Mutating a nanobody against KdsC

The target was bacterial 3-deoxy-D-manno-octulosonate 8-phosphate phosphatase, KdsC, an enzyme that helps supply the sugar Kdo for lipopolysaccharide. The site was a partly helical patch of alanine, leucine and proline, edged by arginines and accessible backbone groups.

Target sequence: MYNGLTERARAIRMVITDCDGVLTDNGVYYGAEGEILKRFSIRDGMGVERLRTLAGIATGIVTGEQSPSIRRRAEKLGIEECHLGISDKAAVLQSIACRRTLPLAAIAYIGDDINDLGAMSLAGLCACPTDALPEVKNRADFICTQAGGHGAFREFAELILAAHIKS

Starting nanobody (VHH): QVQLVESGGGLVQAGGSLRLSCAASGSISSANQAGWYRQAPGKQRELVAAIDIPGKIYYADSVKGRFTISRDNAKNTVYLQMNSLKPGDTAVYYCNLYFASRYDYDSYWGQGTQVTVSS

Co-folded model of the target and the binder:
Amino acid sequence: MYNGLTERARAIRMVITDCDGVLTDNGVYYGAEGEILKRFSIRDGMGVERLRTLAGIATGIVTGEQSPSIRRRAEKLGIEECHLGISDKAAVLQSIACRRTLPLAAIAYIGDDINDLGAMSLAGLCACPTDALPEVKNRADFICTQAGGHGAFREFAELILAAHIKS
Amino acid sequence: QVQLVESGGGLVQAGGSLRLSCAASGSISSANQAGWYRQAPGKQRELVAAIDIPGKIYYADSVKGRFTISRDNAKNTVYLQMNSLKPGDTAVYYCNLYFASRYDYDSYWGQGTQVTVSS
């Protein structure tokens, strides 16, 4: 049910995303020394830019991963809230909201796996990619038609933007 | 401008109850979120309970089952019923209203009411 989605989207002032399975397709490239590369979608990067430039909405990343490629990608996109190695995503989401003087109604979250459910429950608006786990889809306020790493983040960003800049 | 005035705080023994009220000078029916926060000395403010426009309610884990948030739009008042109070609930409690529009947002806070729970 999408009743009230526009009202919730209009209240959003920050979007927090998981990385793997949302900004990526859960694929990693391993070599003898461990993970070498992650693949990110250019479309998702443009979503980050459009949220910032058109609506003044910041993006943050909260992930259990420590991968340097995530930090490098965040730097490229101008993402200041980049939280790696996180075991409790809900606690970090609350910490971010506190520091920025934002209520939970102002925070959007997109995740794809069981460890996202806590943060999704706290957020004023939560979403998941089309290939998220069934339990995550059951909690999401909005289920994207795009998969992780293939435009899901961008789709959620455009939903939020439409509530802020729609004429 | 919305002004918020909290009341109902005070000193209470552990296991006791208090009911906090937050009277708003204007309509609260369109607030995207109404909430209660608390801050103990030397700690960051934390969300205790919130209620949003479709009526979704959040409680901090530390107060679930003991505290109940409600609002009365006709009286422009937000309430926090606090039962089974513990010394760890001692803090200044703040009421908050959050309103969002297409191009801006407003967040309003009261001056706070002290709750002290003695053992």

Residues are numbered sequentially along each chain, without an antibody scheme. Nothing was tested at the bench: the structures and all effects on binding are model predictions.

At the start, the nanobody's CDR1 and CDR3 covered target Ala11, Pro103, Ala105 and Ala106, with CDR3 extending to Arg13 and His164. CDR2 lay against target Leu104 and Leu122. Each round mutated the working design, meaning the best so far, and was compared with it.

1. I53P/D104I had a strongly negative predicted effect. Nanobody Ile53 in CDR2 had only grazed target Glu7, while Asp104 in CDR3 had hydrogen bonded to target Arg13 through its backbone. The variant could not be placed confidently, so its contacts are unknown. Proline may have distorted CDR2, or removing an acid near an arginine may have been costly. The starting sequence remained the working design.

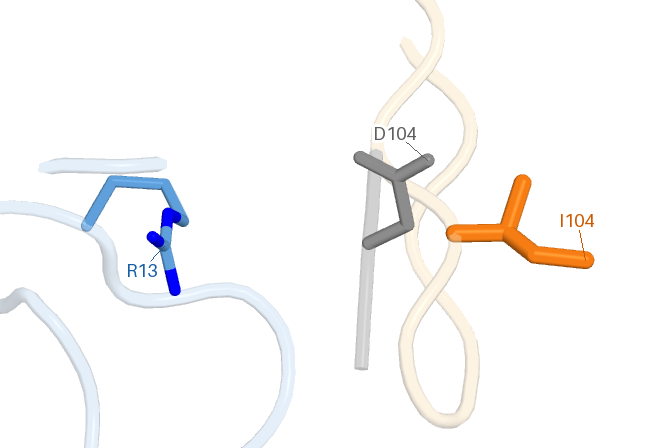
D104I beside target Arg13, with the old side chain in gray, the new one in orange and target residues in blue. Here and below, any dashes link polar atoms that lie close in one sampled model; a bond that most other predictions lack is treated as absent in the text.

2. P54E/K56A was disfavored by the calculation and dropped. In CDR2, Pro54 had brushed target Arg8, and Lys56 had hydrogen bonded to the backbone of target Ser121 and Ala123, despite sitting near the like-charged Arg139. No reliable pose emerged. Alanine would relieve that repulsion but cannot reach the backbone carbonyls, possibly a poor trade.

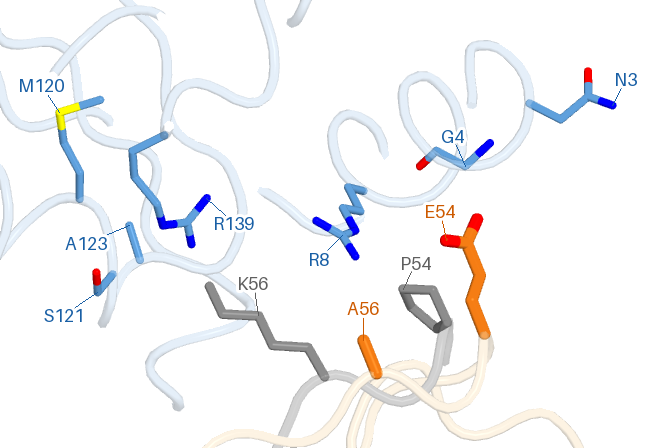
K56A and P54E near target Arg8, Ser121, Ala123 and Arg139.

3. The calculation heavily disfavored Y98F/Y105F/D106V, all in CDR3. Nanobody Tyr98 had hydrogen bonded to the backbone of target Ala11 and rested on Ala11, Pro103, Ala105 and Ala106. Nanobody Tyr105 had leaned on target Arg13, and Asp106 had no stable partner. Two hydroxyls and a charge went at once, and with the pose uncertain, none could be singled out. Nothing was kept.

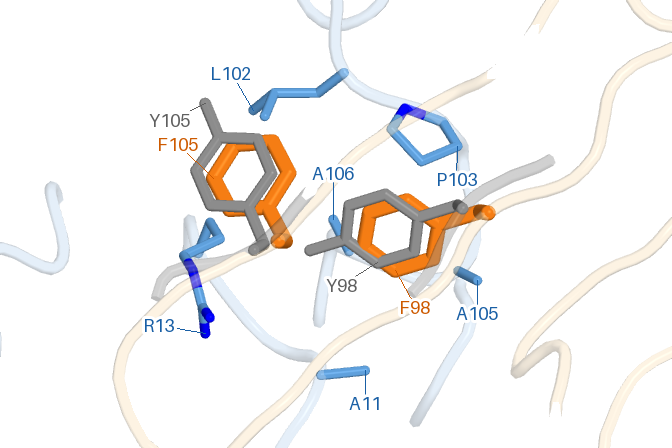
Y98F and Y105F among target Ala11, Arg13, Pro103, Ala105 and Ala106.

4. For P54L/S101N/Y105F, the predicted effect was negative. Nanobody Pro54 and Ser101 had been marginal contacts, the former with target Arg8 and the latter with Arg10 and Arg13. Phenylalanine preserved the ring that Tyr105 had laid against that same Arg13, so the old contacts offered no clear explanation. The variant lacked a dependable pose and was discarded.

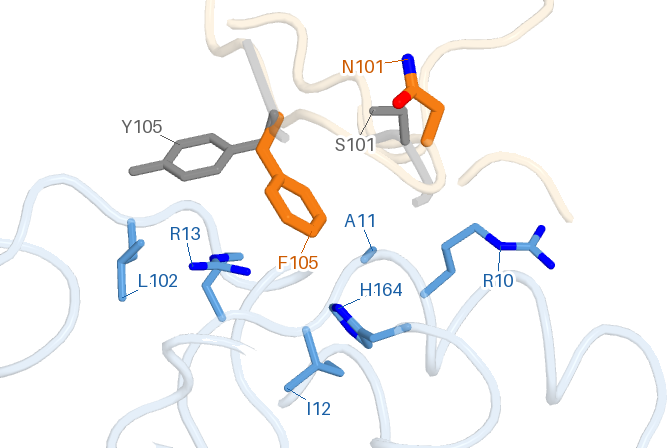
Y105F and S101N near target Arg10, Ala11 and Arg13.

5. S101A/Y103R/Y105R was strongly disfavored. Nanobody Ser101 had skimmed target Arg10 and Arg13, Tyr103 had skimmed His164, and Tyr105 had packed against Arg13. Putting two arginines into CDR3 along this already positive edge plausibly caused repulsion, though there was no trustworthy pose to check. The working design stood.

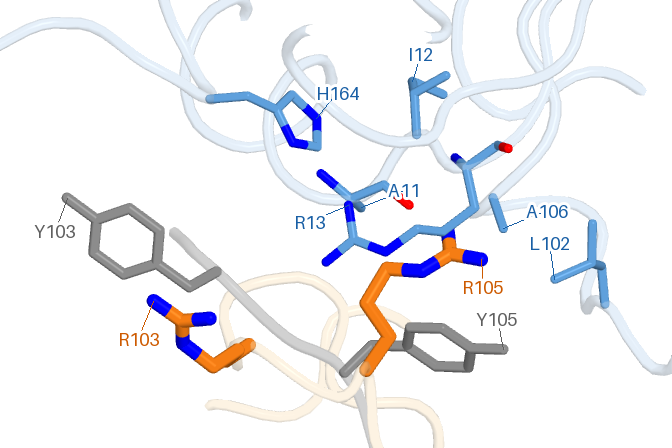
Y105R and Y103R near target Arg13 and His164, with the variant laid onto the earlier design's pose.

6. Y58V/S101T/R102Y was essentially neutral in the calculation. In CDR2, Val58 still touched target Leu122 but lost the tyrosine's packing on Leu104 and hydrogen bond to Gln94. Nanobody Thr101 stayed as peripheral as the serine. Arg102 had packed against target His164 and Lys166 and bonded to the Lys166 backbone; Tyr102 instead hydrogen bonded to Arg10 and packed against Arg10 and Lys166. Nanobody Lys56 gained contact with target Arg8 and a salt bridge to Asp141. Gains and losses seemed to cancel, and the mutations were not adopted.

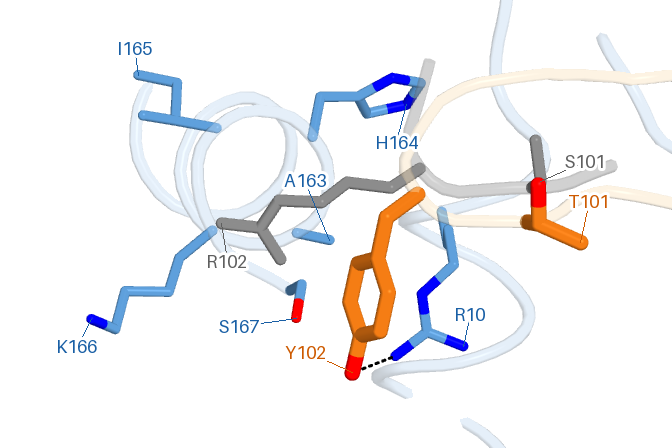
R102Y and S101T near target Arg10, His164 and Lys166.

7. The predicted effect of Y98V/R102L/D104E was sharply negative, so it was set aside. Valine is too short to span the target's Ala11, Pro103, Ala105 and Ala106 as Tyr98 had, making it a reasonable suspect. Leucine also lacked the side-chain donors of Arg102, which had bonded to target Lys166, while glutamate lengthened the acid beside target Arg13. No convincing pose was found.

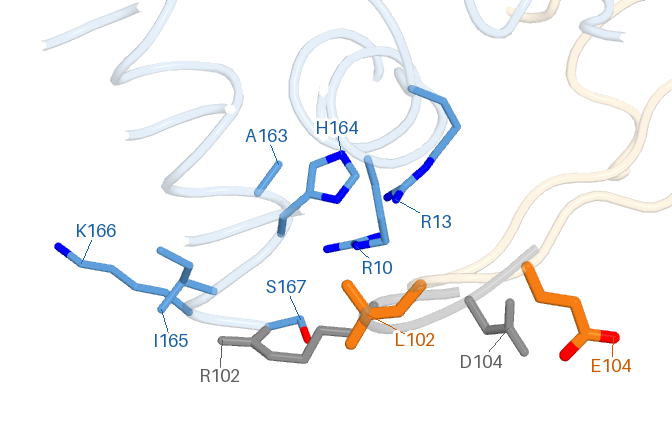
R102L and D104E near target Arg10, Arg13, His164 and Lys166.

8. S30N/Y105F came out disfavored, with no well-defined pose, and was not retained. Ser30 in CDR1 had made no lasting target contact, and Tyr105, next to target Arg13, lost only its hydroxyl. Y105F had also appeared in rounds 3 and 4, hinting that the hydroxyl mattered, although the mutation was never tried alone.

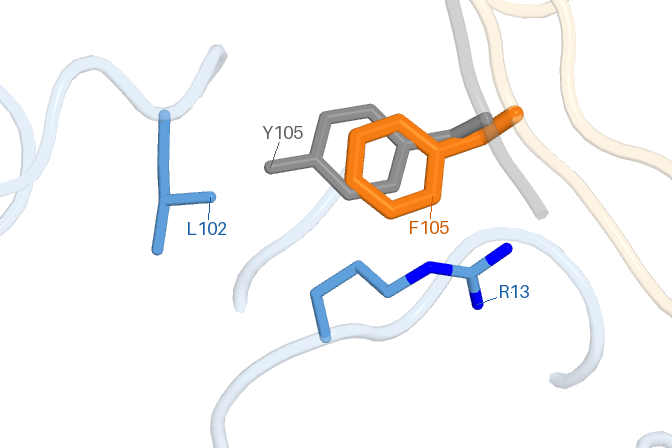
Y105F beside target Arg13 and Leu102.

9. N32K/N96V/A100W had a large negative predicted effect. Nanobody Asn32 and Ala100 had both sat against target Ala11, and Asn96 had lightly touched Pro103. Tryptophan may have been too bulky for alanine's place, and lysine brought positive charge toward target Arg8 and Arg10. Both explanations are guesses, since the pose was unresolved. The working design was unchanged.

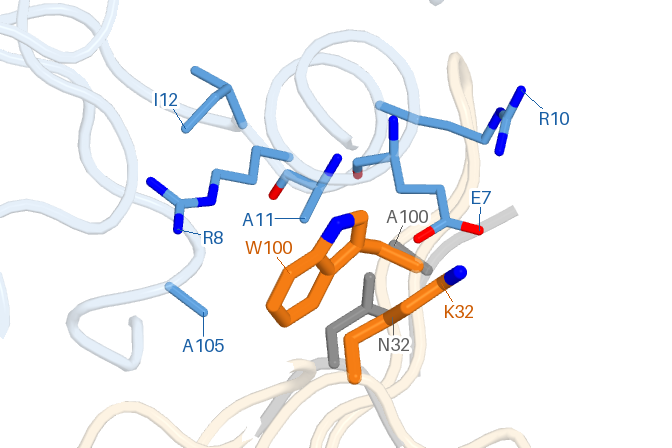
A100W and N32K around target Arg8, Arg10 and Ala11, with the variant superimposed on the earlier design's pose.

10. N32G/Y58F was heavily disfavored by the calculation and left behind. Glycine removed the CDR1 side chain that had covered target Ala11. Phenylalanine kept the ring that had met target Leu104 and Leu122 but could not hydrogen bond to Gln94. Round 6 had tolerated losing that bond, so suspicion leaned toward the glycine, though no firm pose could confirm it.

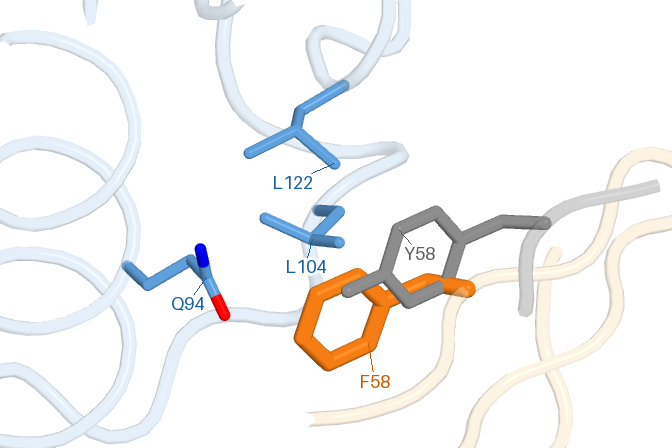
Y58F beside target Gln94, Leu104 and Leu122.

11. With Y58M/Y98F/Y105H, the predicted effect was strongly negative. Three nanobody tyrosines were replaced, removing the hydroxyls of Tyr58 and Tyr98, whose partners had been target Gln94 and Ala11, and shrinking the ring against target Arg13. The combined disturbance may have been too much. The variant had no credible pose and was not carried forward.

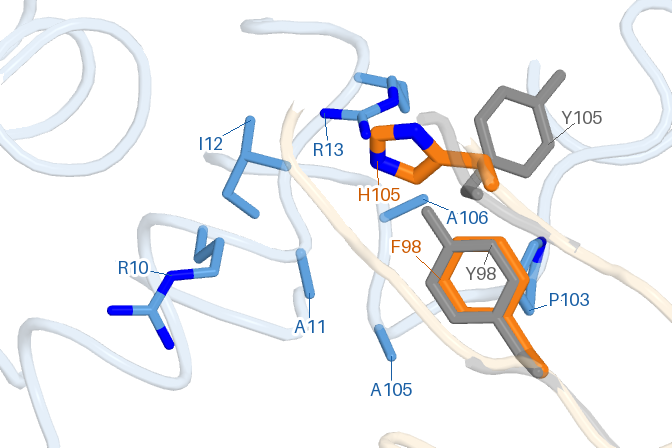
Y98F and Y105H near target Ala11, Arg13, Pro103 and Ala105, with the variant overlaid on the earlier design's pose.

12. The calculation disfavored S30N/Y98F, and it too was dropped. Nanobody Ser30 had no steady partner, which made the lost bond from Tyr98 to the backbone of target Ala11 a possible cause in this background. The pose was uncertain, however, and an indirect effect of S30N on CDR1 could not be excluded.

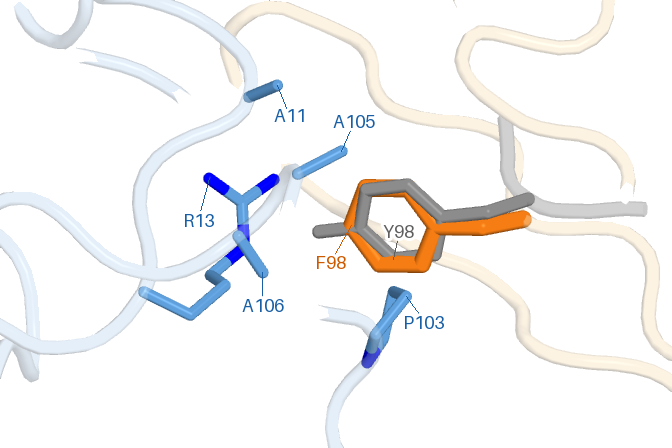
Y98F among target Ala11, Arg13, Pro103, Ala105 and Ala106.

13. Y58I/Y98F/R102Y was disfavored by a wide margin. It resembled the neutral round 6, with a branched aliphatic residue near target Leu122 and the same tyrosine near target Lys166. It differed in having isoleucine at nanobody position 58, retaining Ser101 and removing the Tyr98 hydroxyl. Without a secure pose, those differences could not be separated. The starting sequence stayed in place.

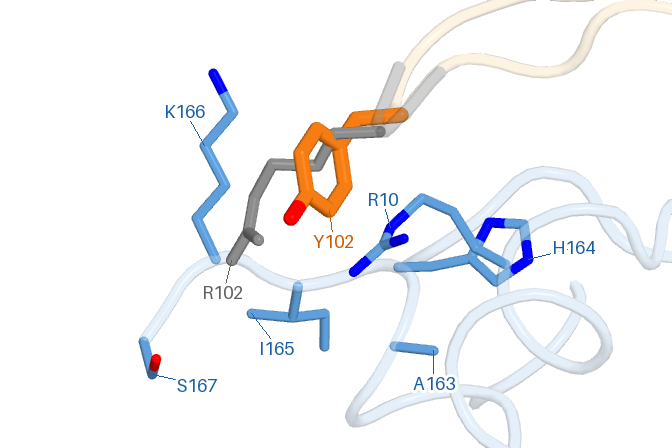
R102Y near target Arg10, His164 and Lys166.

14. P54G/R102G had a strongly positive predicted effect. Nanobody Gly54 made only faint contact with target Tyr2 and Arg8. Gly102 gave up the arginine's contacts with target His164 and Lys166, and hydrogen bonded to His164 through its own backbone. Removing a positive charge near target Arg10 and Lys166, while letting CDR3 bend more freely, may have helped, but the two glycines were not tested separately. This became the working design.

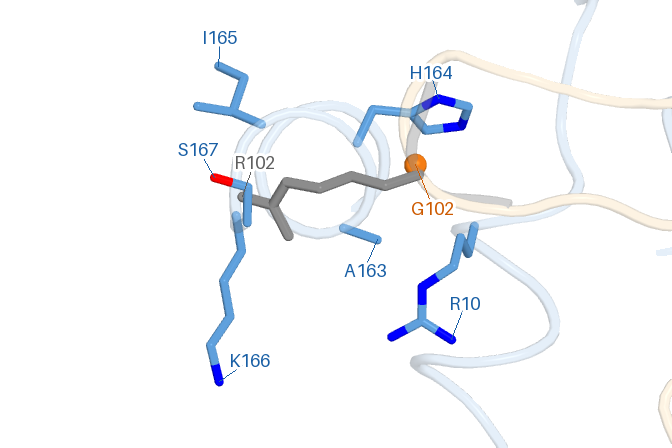
R102G near target Arg10, His164 and Lys166.

15. N32L/G54P/Y98F was favored by the calculation and became the new working design. The pose shifted. Nanobody Leu32 covered target Ala105 as well as Ala11, a good chemical match for two methyl groups, and the restored Pro54 packed against Arg8. Phe98 lost the tyrosine's bond to target Ala11 and its packing on Arg13, Ala105 and Ala106, settling on Thr101, Leu102 and Pro103.

Elsewhere, nanobody Asp52 gained packing on target Ala105, Lys56 bonded to the backbone of target Met120, and the Tyr103 backbone bonded to target Arg13. Gone were the packing of nanobody Gln33 on Ala105 and of Ala100 on Ala11, and the Tyr58 bond to Gln94. Y98F had previously appeared only in disfavored variants, so its effect probably depended on its neighbors and the pose. No single mutation could take the credit.

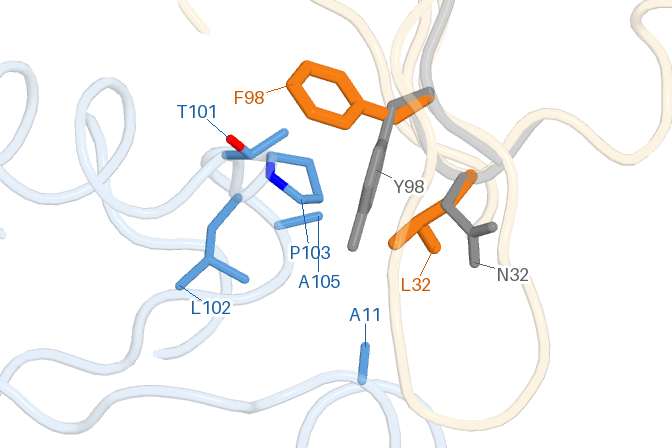
Y98F and N32L near target Ala11, Thr101, Leu102, Pro103 and Ala105, with the old binder laid onto the new pose.

The best design overall came from round 15 and differed from the start by N32L/Y98F/R102G. It was strongly favored over the starting nanobody, with a confidently predicted interface.

Final sequence: QVQLVESGGGLVQAGGSLRLSCAASGSISSALQAGWYRQAPGKQRELVAAIDIPGKIYYADSVKGRFTISRDNAKNTVYLQMNSLKPGDTAVYYCNLFFASGYDYDSYWGQGTQVTVSS

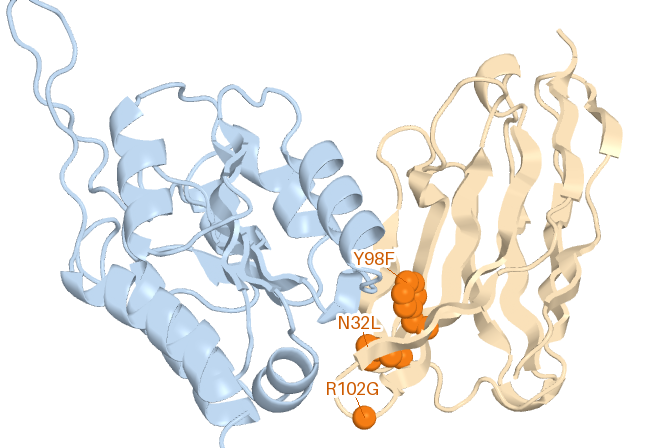
The final complex, with the target in pale blue, the nanobody in pale orange and side chains that differ from the start as orange spheres.

For this target, the predictions favored nonpolar cover at the center of the site: nanobody Leu32 on target Ala11 and Ala105, Phe98 on Thr101 through Pro103, and Leu47 and Tyr58 on Leu104, with Tyr58 also reaching Leu122. Around that core they favored donors for the target's backbone, with nanobody Gln33 bonding to Leu104 and Ala105, and Lys56 to Met120 and Ala123.

In CDR3, the preferred arrangement was glycine at position 102 with tyrosines at 103 and 105, both against target Arg13. Nanobody Tyr103 also bonded to target His164 and the Ala55 backbone, while Tyr105 bonded to the Ala11 backbone. Every variant that replaced Tyr105 was disfavored.

The predictions argued against extra positive charge near the target's arginines, bulk at nanobody position 100, and short side chains at 32, 56 or 98. All of these mutations came in combinations, so the preferences are inferences rather than isolated effects.